# Reading an Interface, Swap by Swap: A Minibinder on a VOC Family Protein

The target is a VOC family protein from Acidimicrobiia bacterium; the sequence shown may be one domain of it.

Target sequence: MFEGNVLVPMLPASDIDRAKSFYADKLGMKPIAERDGDLRYEAGGGWFIVYPSGSAGTNQATAATWEIEDIDAAVTEMKSRGVEFQDFEIEGMEMENSILTSPTGARAAWFFDSERNILGLMQQPV

The binder is a 66-residue minibinder.

Starting binder sequence: SRRYIRLLFHYMPFFLNSEDYDASEKVLDNIVEAFEAAGDATEEEREKFMKFAELIKKEIEKKKNQ

The predicted pose of the binder on its target:
């Protein structure tokens, strides 16, 4: 049943107009639809929704992650636009330019959207 | 094995920012147990995954003892 159906990720926002501005100005994303107060965004062949909720920013884990080809370029550009990245201090795994390189060779970074949702970027080893 | 690496990254902010150190350790241990039970990693993949998990666990323990 579920394998033939679309799963739509949902991200909460305390201020939907603020979220719309963040995704446009910081991430270069425009909604593909705005319905009943929700913002719908395209994501790699599917879509996700940003919706009004007072619970925005309460999830301490990653809410969603983009897999991308060039994490160095992405992080540099996003920082130039004012995106706030999380820096972790982990003995034995250093972060450079807010990018963590794991022992497996995968590289990742974490940032906050305007609503304090934690979002991730990941680049698999080449 | 990519699934379990992705889970470590997914929970990284929780592992490093949460003050519930017992919950953090439990989540980490569960991911490691699932990885080992799956048994589909090469020796090299296993060594790298276990090193990754070890470094995270040491950081959780360091914060717990502060």

Structures and outcomes here are all a prediction model's view of the interface; none is a lab measurement.

The binder uses two of its helices. On helix 1, F9 packs among the target's S102, A106, A108, W110 and M122, while M12 and P13 lie against F88 and W110. H10 and F14 meet the loop at Q60, A61 and T62, and R6 forms a salt bridge with E67. On helix 3, K48, K51, F52 and L55 cover the target's loop residues G92, M93, P103 and T104, and E59 rests on I90. The target's surface is thus greasy in the middle, with polar loops and acidic residues such as E89 and E91 around it.

Each round below swaps binder residues in the best design so far. Try to answer before reading on.

## E to Q at position 59, K to R at position 63

True or false: compared with the best design so far, swapping E to Q at position 59 and K to R at position 63, both on helix 3, changes binding to the target very little?

False; predicted binding improves, and both swaps are carried forward. E59 only packs on the target's I90. Q59 keeps that packing, adds E89, and its side chain hydrogen-bonds to E89's backbone. Position 63 has no steady contact before or after. Losing a negative charge beside acidic E89 and E91 probably helps, though the swaps were not tested apart.

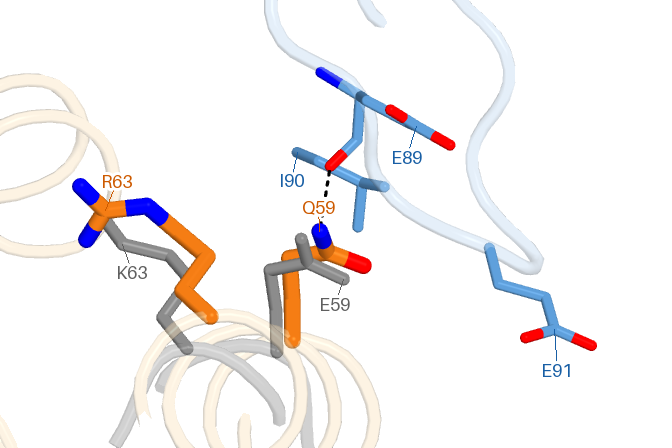
Q59 and R63 with the target's E89, I90 and E91 (old side chains gray, new ones orange, target residues blue). The close-ups each come from a single predicted structure, whose polar contacts are dashed; some don't hold up in repeat predictions, and the text doesn't count them.

## M to I at position 12, P to V at position 13

Is the pair M to I at position 12 and P to V at position 13, side by side on helix 1, an upgrade?

No, a large predicted downgrade; M12 and P13 stay. M12 packs on the target's F88 and W110, but I12 reaches only W110. V13 keeps all of P13's partners: F88, W110 and I118. Nearby, F14 loses its backbone hydrogen bond with Q60. The shorter side chain at 12 may leave F88 poorly covered, but the pair cannot be separated.

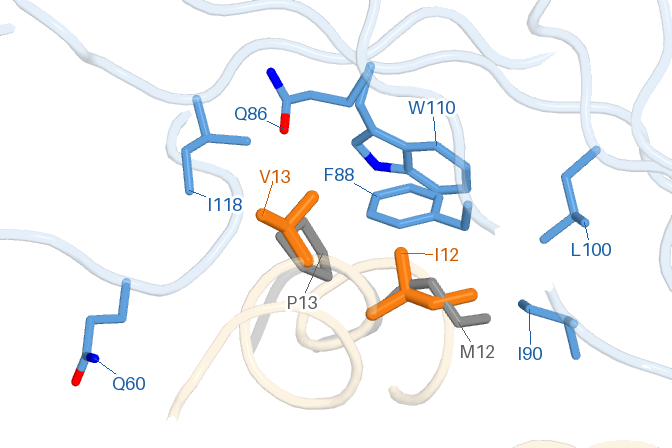
I12 and V13 with the target's Q60, Q86, F88, I90, L100, W110 and I118.

## F to L at position 14, I to E at position 56

Can you please tell me, is the variant with F to L at position 14 (helix 1) and I to E at position 56 (helix 3) better, worse, or the same as the best design so far for binding the target?

Much worse, by prediction, so neither swap is kept. F14 packs on the target's Q60 and shares a backbone hydrogen bond with it; I56 only grazes M93. The model cannot place the variant reliably, so its new contacts are unknown. Leucine lacks the aromatic ring, and glutamate brings charge near greasy M93; either could be to blame.

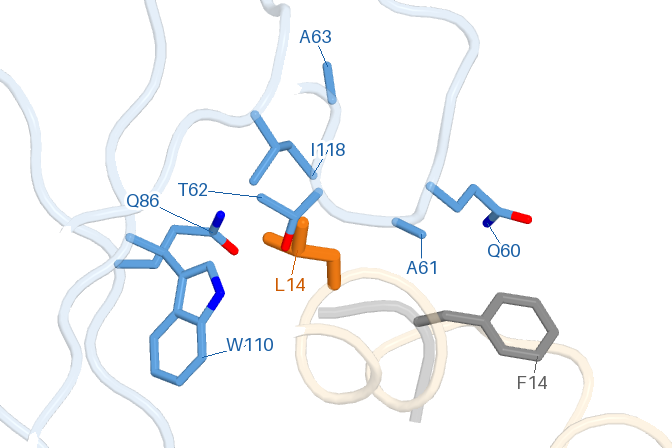
L14, laid onto the earlier design's pose, with the target's Q60, A61, T62, A63, Q86, W110 and I118.

## K to R at position 48, L to R at position 55

Can you tell me whether K to R at position 48 and L to R at position 55, both on helix 3, improve or worsen binding to the target?

They worsen it, and by a lot in the model's estimate; K48 and L55 remain. K48 packs on the target's P103 and T104, and R48 keeps only P103. R55 still packs on G92 and M93, as L55 does, and even gains a hydrogen bond to G92's backbone. Meanwhile K51 loses P103. An extra hydrogen bond evidently does not rescue the design, perhaps because a charge replaces a greasy side chain at 55.

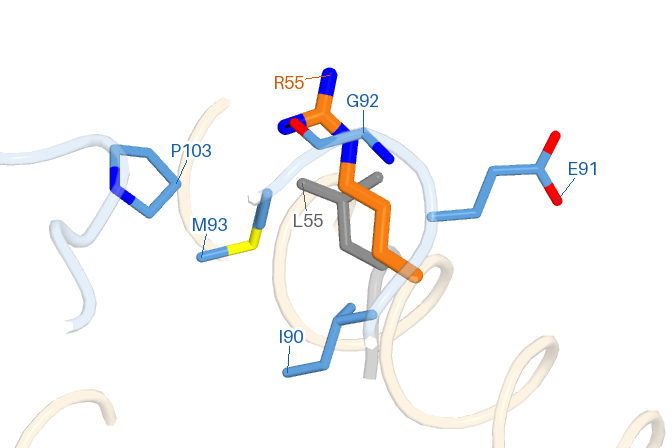
R55 with the target's I90, E91, G92, M93 and P103.

## F to Q at position 52, Q to H at position 59

True or false: compared with the best design so far, F to Q at position 52 and Q to H at position 59, both on helix 3, change binding to the target very little?

False; predicted binding deteriorates sharply, and the design is left as it was. F52 packs on the target's M93, S102 and P103, while Q59 holds E89's backbone and I90. With both swapped, no trustworthy placement emerges. Putting a polar side chain where F52 was greasy is a likely cost, but H59 may contribute.

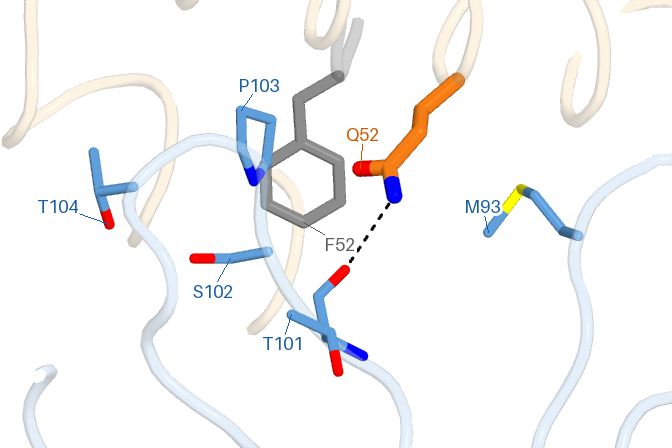
Q52 with the target's M93, T101, S102, P103 and T104.

## L to M at position 16, K to W at position 48

Is L to M at position 16 (helix 1) with K to W at position 48 (helix 3) an upgrade?

No, a downgrade by prediction; L16 and K48 stay for now. M16 packs on the target's F88 and I90, just as L16 does. W48 trades T104 for S102 while keeping P103. Around them, R6 gains M122, but I5 loses T104, H10 loses A61 and K51 loses P103. Bulky tryptophan may disturb its neighbors, though this pair alone cannot prove it.

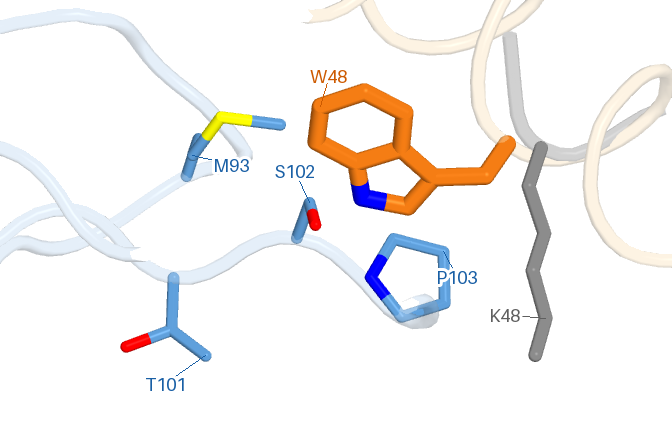
W48, with the old binder laid onto the new pose, and the target's M93, T101, S102 and P103.

## Y to F at position 11, Q to E at position 59

Can you please tell me, is the variant with Y to F at position 11 (helix 1) and Q to E at position 59 (helix 3) better, worse, or the same as the best design so far for binding the target?

Worse, the model expects, so Y11 and Q59 are retained. F11 packs on the target's A61 as Y11 does. E59 keeps I90 but loses the packing on E89 and the hydrogen bond to its backbone. Restoring a negative charge near E89 and E91 is the likelier problem, in line with the first round, although Y11F is not cleared.

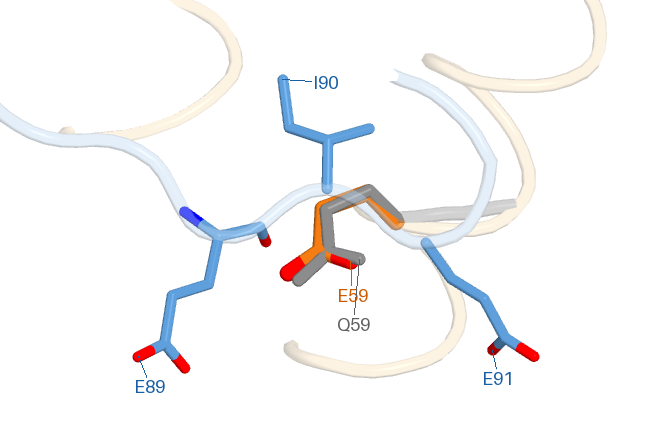
E59 with the target's E89, I90 and E91.

## Q to L at position 59, K to T at position 62

Can you tell me whether Q to L at position 59 and K to T at position 62, both on helix 3, improve or worsen binding to the target?

They worsen it greatly, according to the prediction, and are dropped. Q59 holds the target's E89 and I90, and K62 forms a salt bridge with E91. Neither L59 nor T62 keeps a steady contact. On helix 1, H10 loses its side chain's hydrogen bond to T62's backbone, and M12 loses F88. Threonine cannot supply lysine's positive charge to E91, which probably accounts for part of the loss.

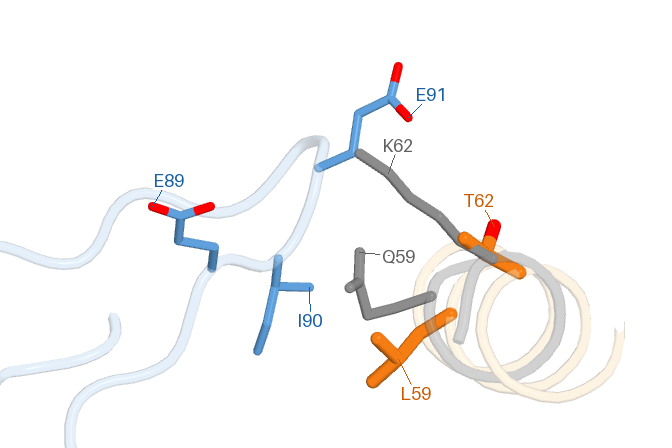
L59 and T62 with the target's E89, I90 and E91.

## S to T at position 18, L to I at position 55

True or false: compared with the best design so far, S to T at position 18 (in a loop) and L to I at position 55 (helix 3) change binding to the target very little?

False; predicted binding deteriorates, and S18 and L55 stay. The swapped residues themselves look unchanged: T18 only brushes the target's Q60, as S18 does, and I55 still packs on G92 and M93. The losses are elsewhere, with M12 and P13 both coming off F88 and Q59 off E89. The contacts do not show why such mild swaps have this effect.

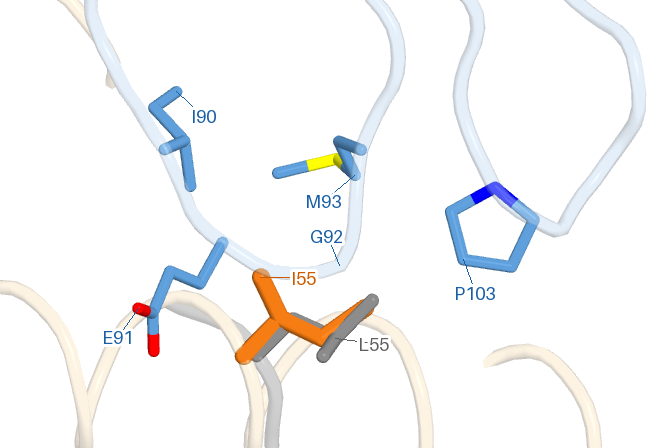
I55 with the target's I90, E91, G92, M93 and P103.

## R to N at position 6, F to H at position 52

Is R to N at position 6 (helix 1) with F to H at position 52 (helix 3) an upgrade?

No, a steep predicted downgrade; R6 and F52 are kept. In the current best design R6 sits only loosely near the target's E67, while F52 packs on M93, S102 and P103. The variant gives no dependable pose. H52 is a ring, but a more polar one, which may suit this greasy contact poorly; N6 also gives up a positive charge near E67.

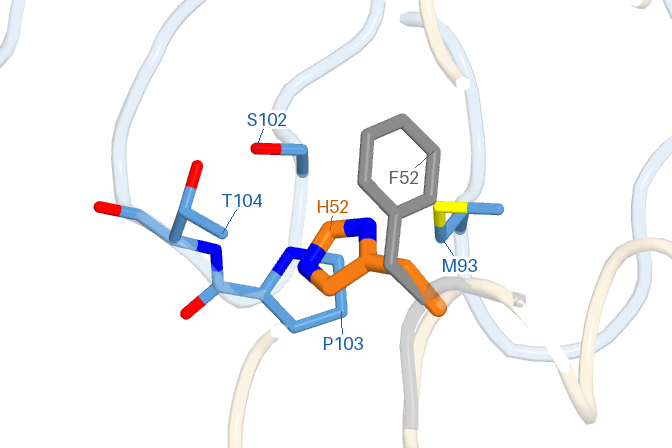
H52, laid onto the earlier design's pose, with the target's M93, S102, P103 and T104.

## I to V at position 5, H to K at position 10

Can you please tell me, is the variant with I to V at position 5 and H to K at position 10, both on helix 1, better, worse, or the same as the best design so far for binding the target?

Better, the model predicts, and V5 and K10 are carried forward. V5 packs on the target's T104 just as I5 does. K10 gives up H10's packing on A61 but keeps every hydrogen bond to T62, including the one from its side chain to T62's backbone. The contacts show what is preserved, not where the gain arises.

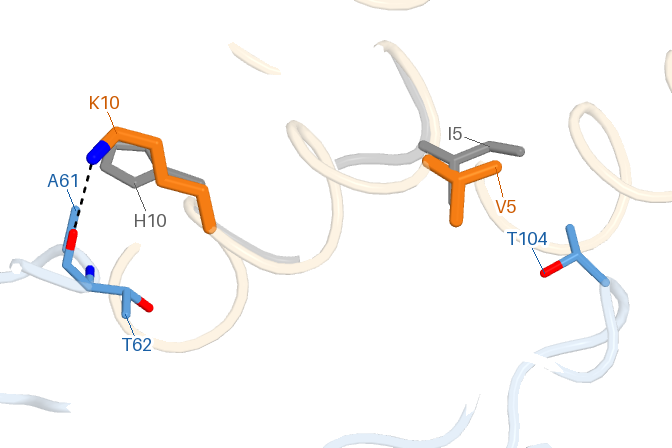
V5 and K10 with the target's A61, T62 and T104.

## P to L at position 13, L to W at position 55

Can you tell me whether P to L at position 13 (helix 1) and L to W at position 55 (helix 3) improve or worsen binding to the target?

They worsen it, with a large predicted drop, so P13 and L55 stay. P13 packs on the target's F88, W110 and I118; L55 packs on G92 and M93. The model loses confidence in where the variant sits. Both new side chains are greasy, so polarity is not the issue; their greater bulk may be.

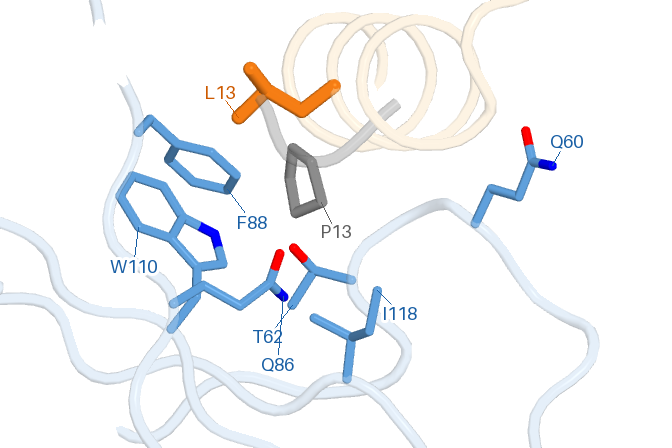
L13, laid onto the earlier design's pose, with the target's Q60, T62, Q86, F88, W110 and I118.

## N to E at position 17, F to Y at position 52

True or false: compared with the best design so far, N to E at position 17 (helix 1) and F to Y at position 52 (helix 3) change binding to the target very little?

False; predicted binding deteriorates badly, and N17 and F52 remain. N17 hydrogen-bonds to the target's Q86, and F52 packs on M93, S102 and P103. No firm pose survives the swaps. Tyrosine differs from phenylalanine by one hydroxyl, whose polarity may be unwelcome here, but E17's new charge could equally matter.

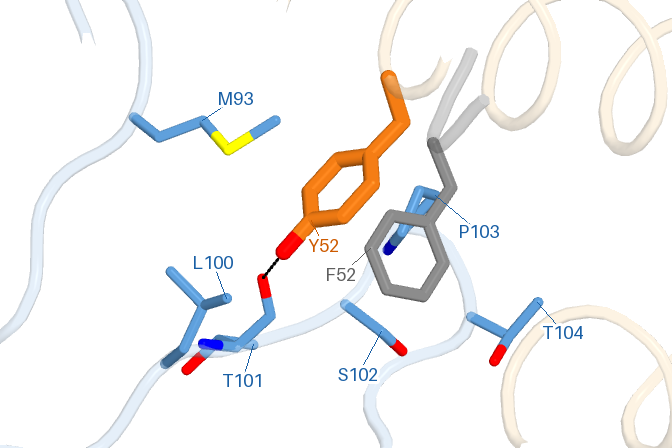
Y52 with the target's M93, L100, T101, S102, P103 and T104.

## R to N at position 2, L to M at position 16

Is R to N at position 2 with L to M at position 16, both on helix 1, an upgrade?

Yes, a predicted upgrade, and both swaps are carried forward. R2 only grazes the target's Q124, and N2 has no steady contact. M16 packs on F88 and I90, as L16 does, while nearby F9 gains R107. M16 also appeared beside W48 in a weaker variant; its presence here makes W48 the likelier culprit there.

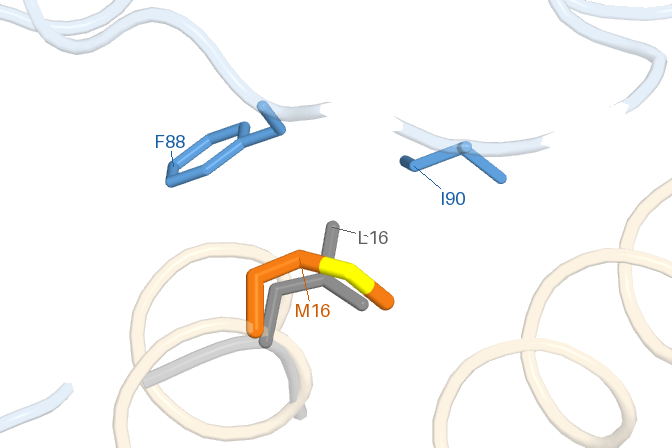
M16 with the target's F88 and I90.

## E to D at position 33, K to A at position 48

Can you please tell me, is the variant with E to D at position 33 (helix 2) and K to A at position 48 (helix 3) better, worse, or the same as the best design so far for binding the target?

About the same, by prediction, so the best design so far is left unchanged. Position 33 touches nothing steadily either way. A48 keeps the target's T104 but drops P103, while Q59 gains a hydrogen bond to E91's backbone. Lysine's length and charge at 48 seem to matter little.

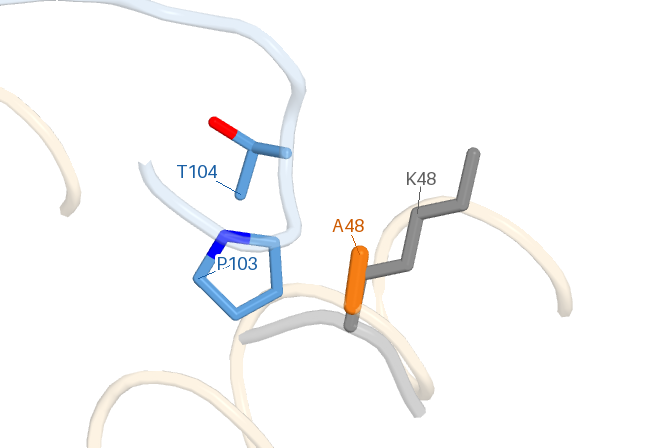
A48 with the target's P103 and T104.

## K to L at position 10, K to R at position 51

Can you tell me whether K to L at position 10 (helix 1) and K to R at position 51 (helix 3) improve or worsen binding to the target?

They worsen it, the model predicts, and K10 and K51 stay. L10 keeps the backbone hydrogen bonds to the target's T62 and packs on it, but loses the side chain's bond to T62's backbone. R51 packs on P103 as K51 does, and F9 loses R107. Leucine cannot hydrogen-bond through its side chain, a plausible reason for the drop.

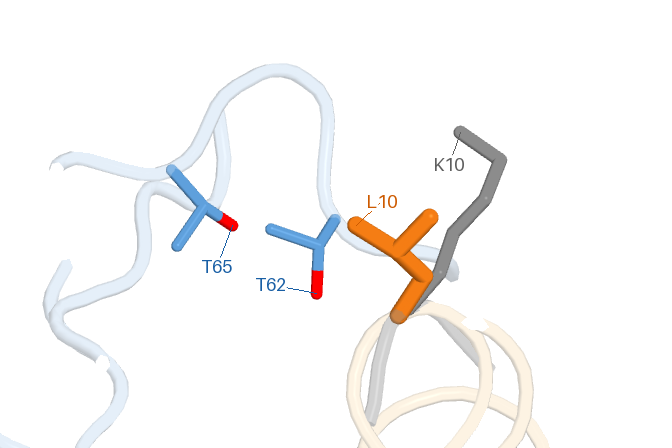
L10 with the target's T62 and T65.

## The final design

The best design overall is the one from the round that brought in N2 and M16. It also carries V5, K10, Q59 and R63, and is predicted to bind far better than the start, with a confidently modelled interface.

Final binder sequence: SNRYVRLLFKYMPFFMNSEDYDASEKVLDNIVEAFEAAGDATEEEREKFMKFAELIKKQIEKRKNQ

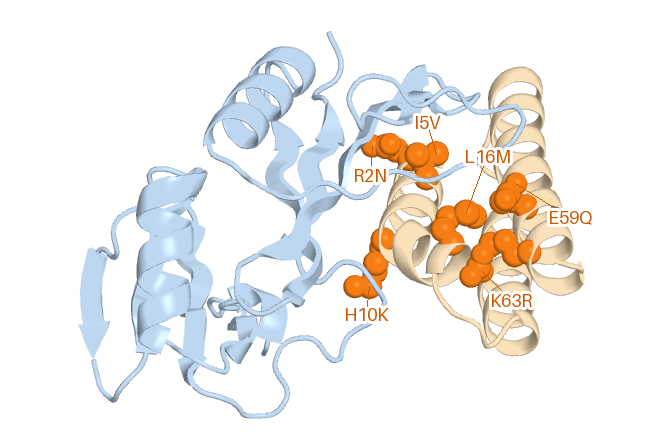
The whole final complex, target pale blue and binder pale orange, with side chains that differ from the start as orange spheres.

## What this target wants from a binder

The predictions favor a greasy core with polar side chains at its edges. At 52, keep phenylalanine: glutamine, histidine and tyrosine all came with large predicted losses, though always beside another swap. At 55, leucine is the safest choice over M93; arginine, isoleucine and tryptophan all appeared in weaker variants. Helix 1 should keep F9, M12, P13 and F14 against the target's strands and the loop at Q60, while position 16 accepts methionine over F88 and I90.

At the edges, position 10 favors a side chain that can hydrogen-bond to T62's backbone, with lysine the best seen. Position 59 favors neutral, polar glutamine near E89, and K62 offers a positive charge to E91. Position 48 is forgiving of alanine, but arginine and tryptophan there came with losses.

Avoid negative charge near E89 and E91, and polar or charged replacements in the greasy core. Because swaps came in pairs, treat each of these as a strong hint, not a proven rule.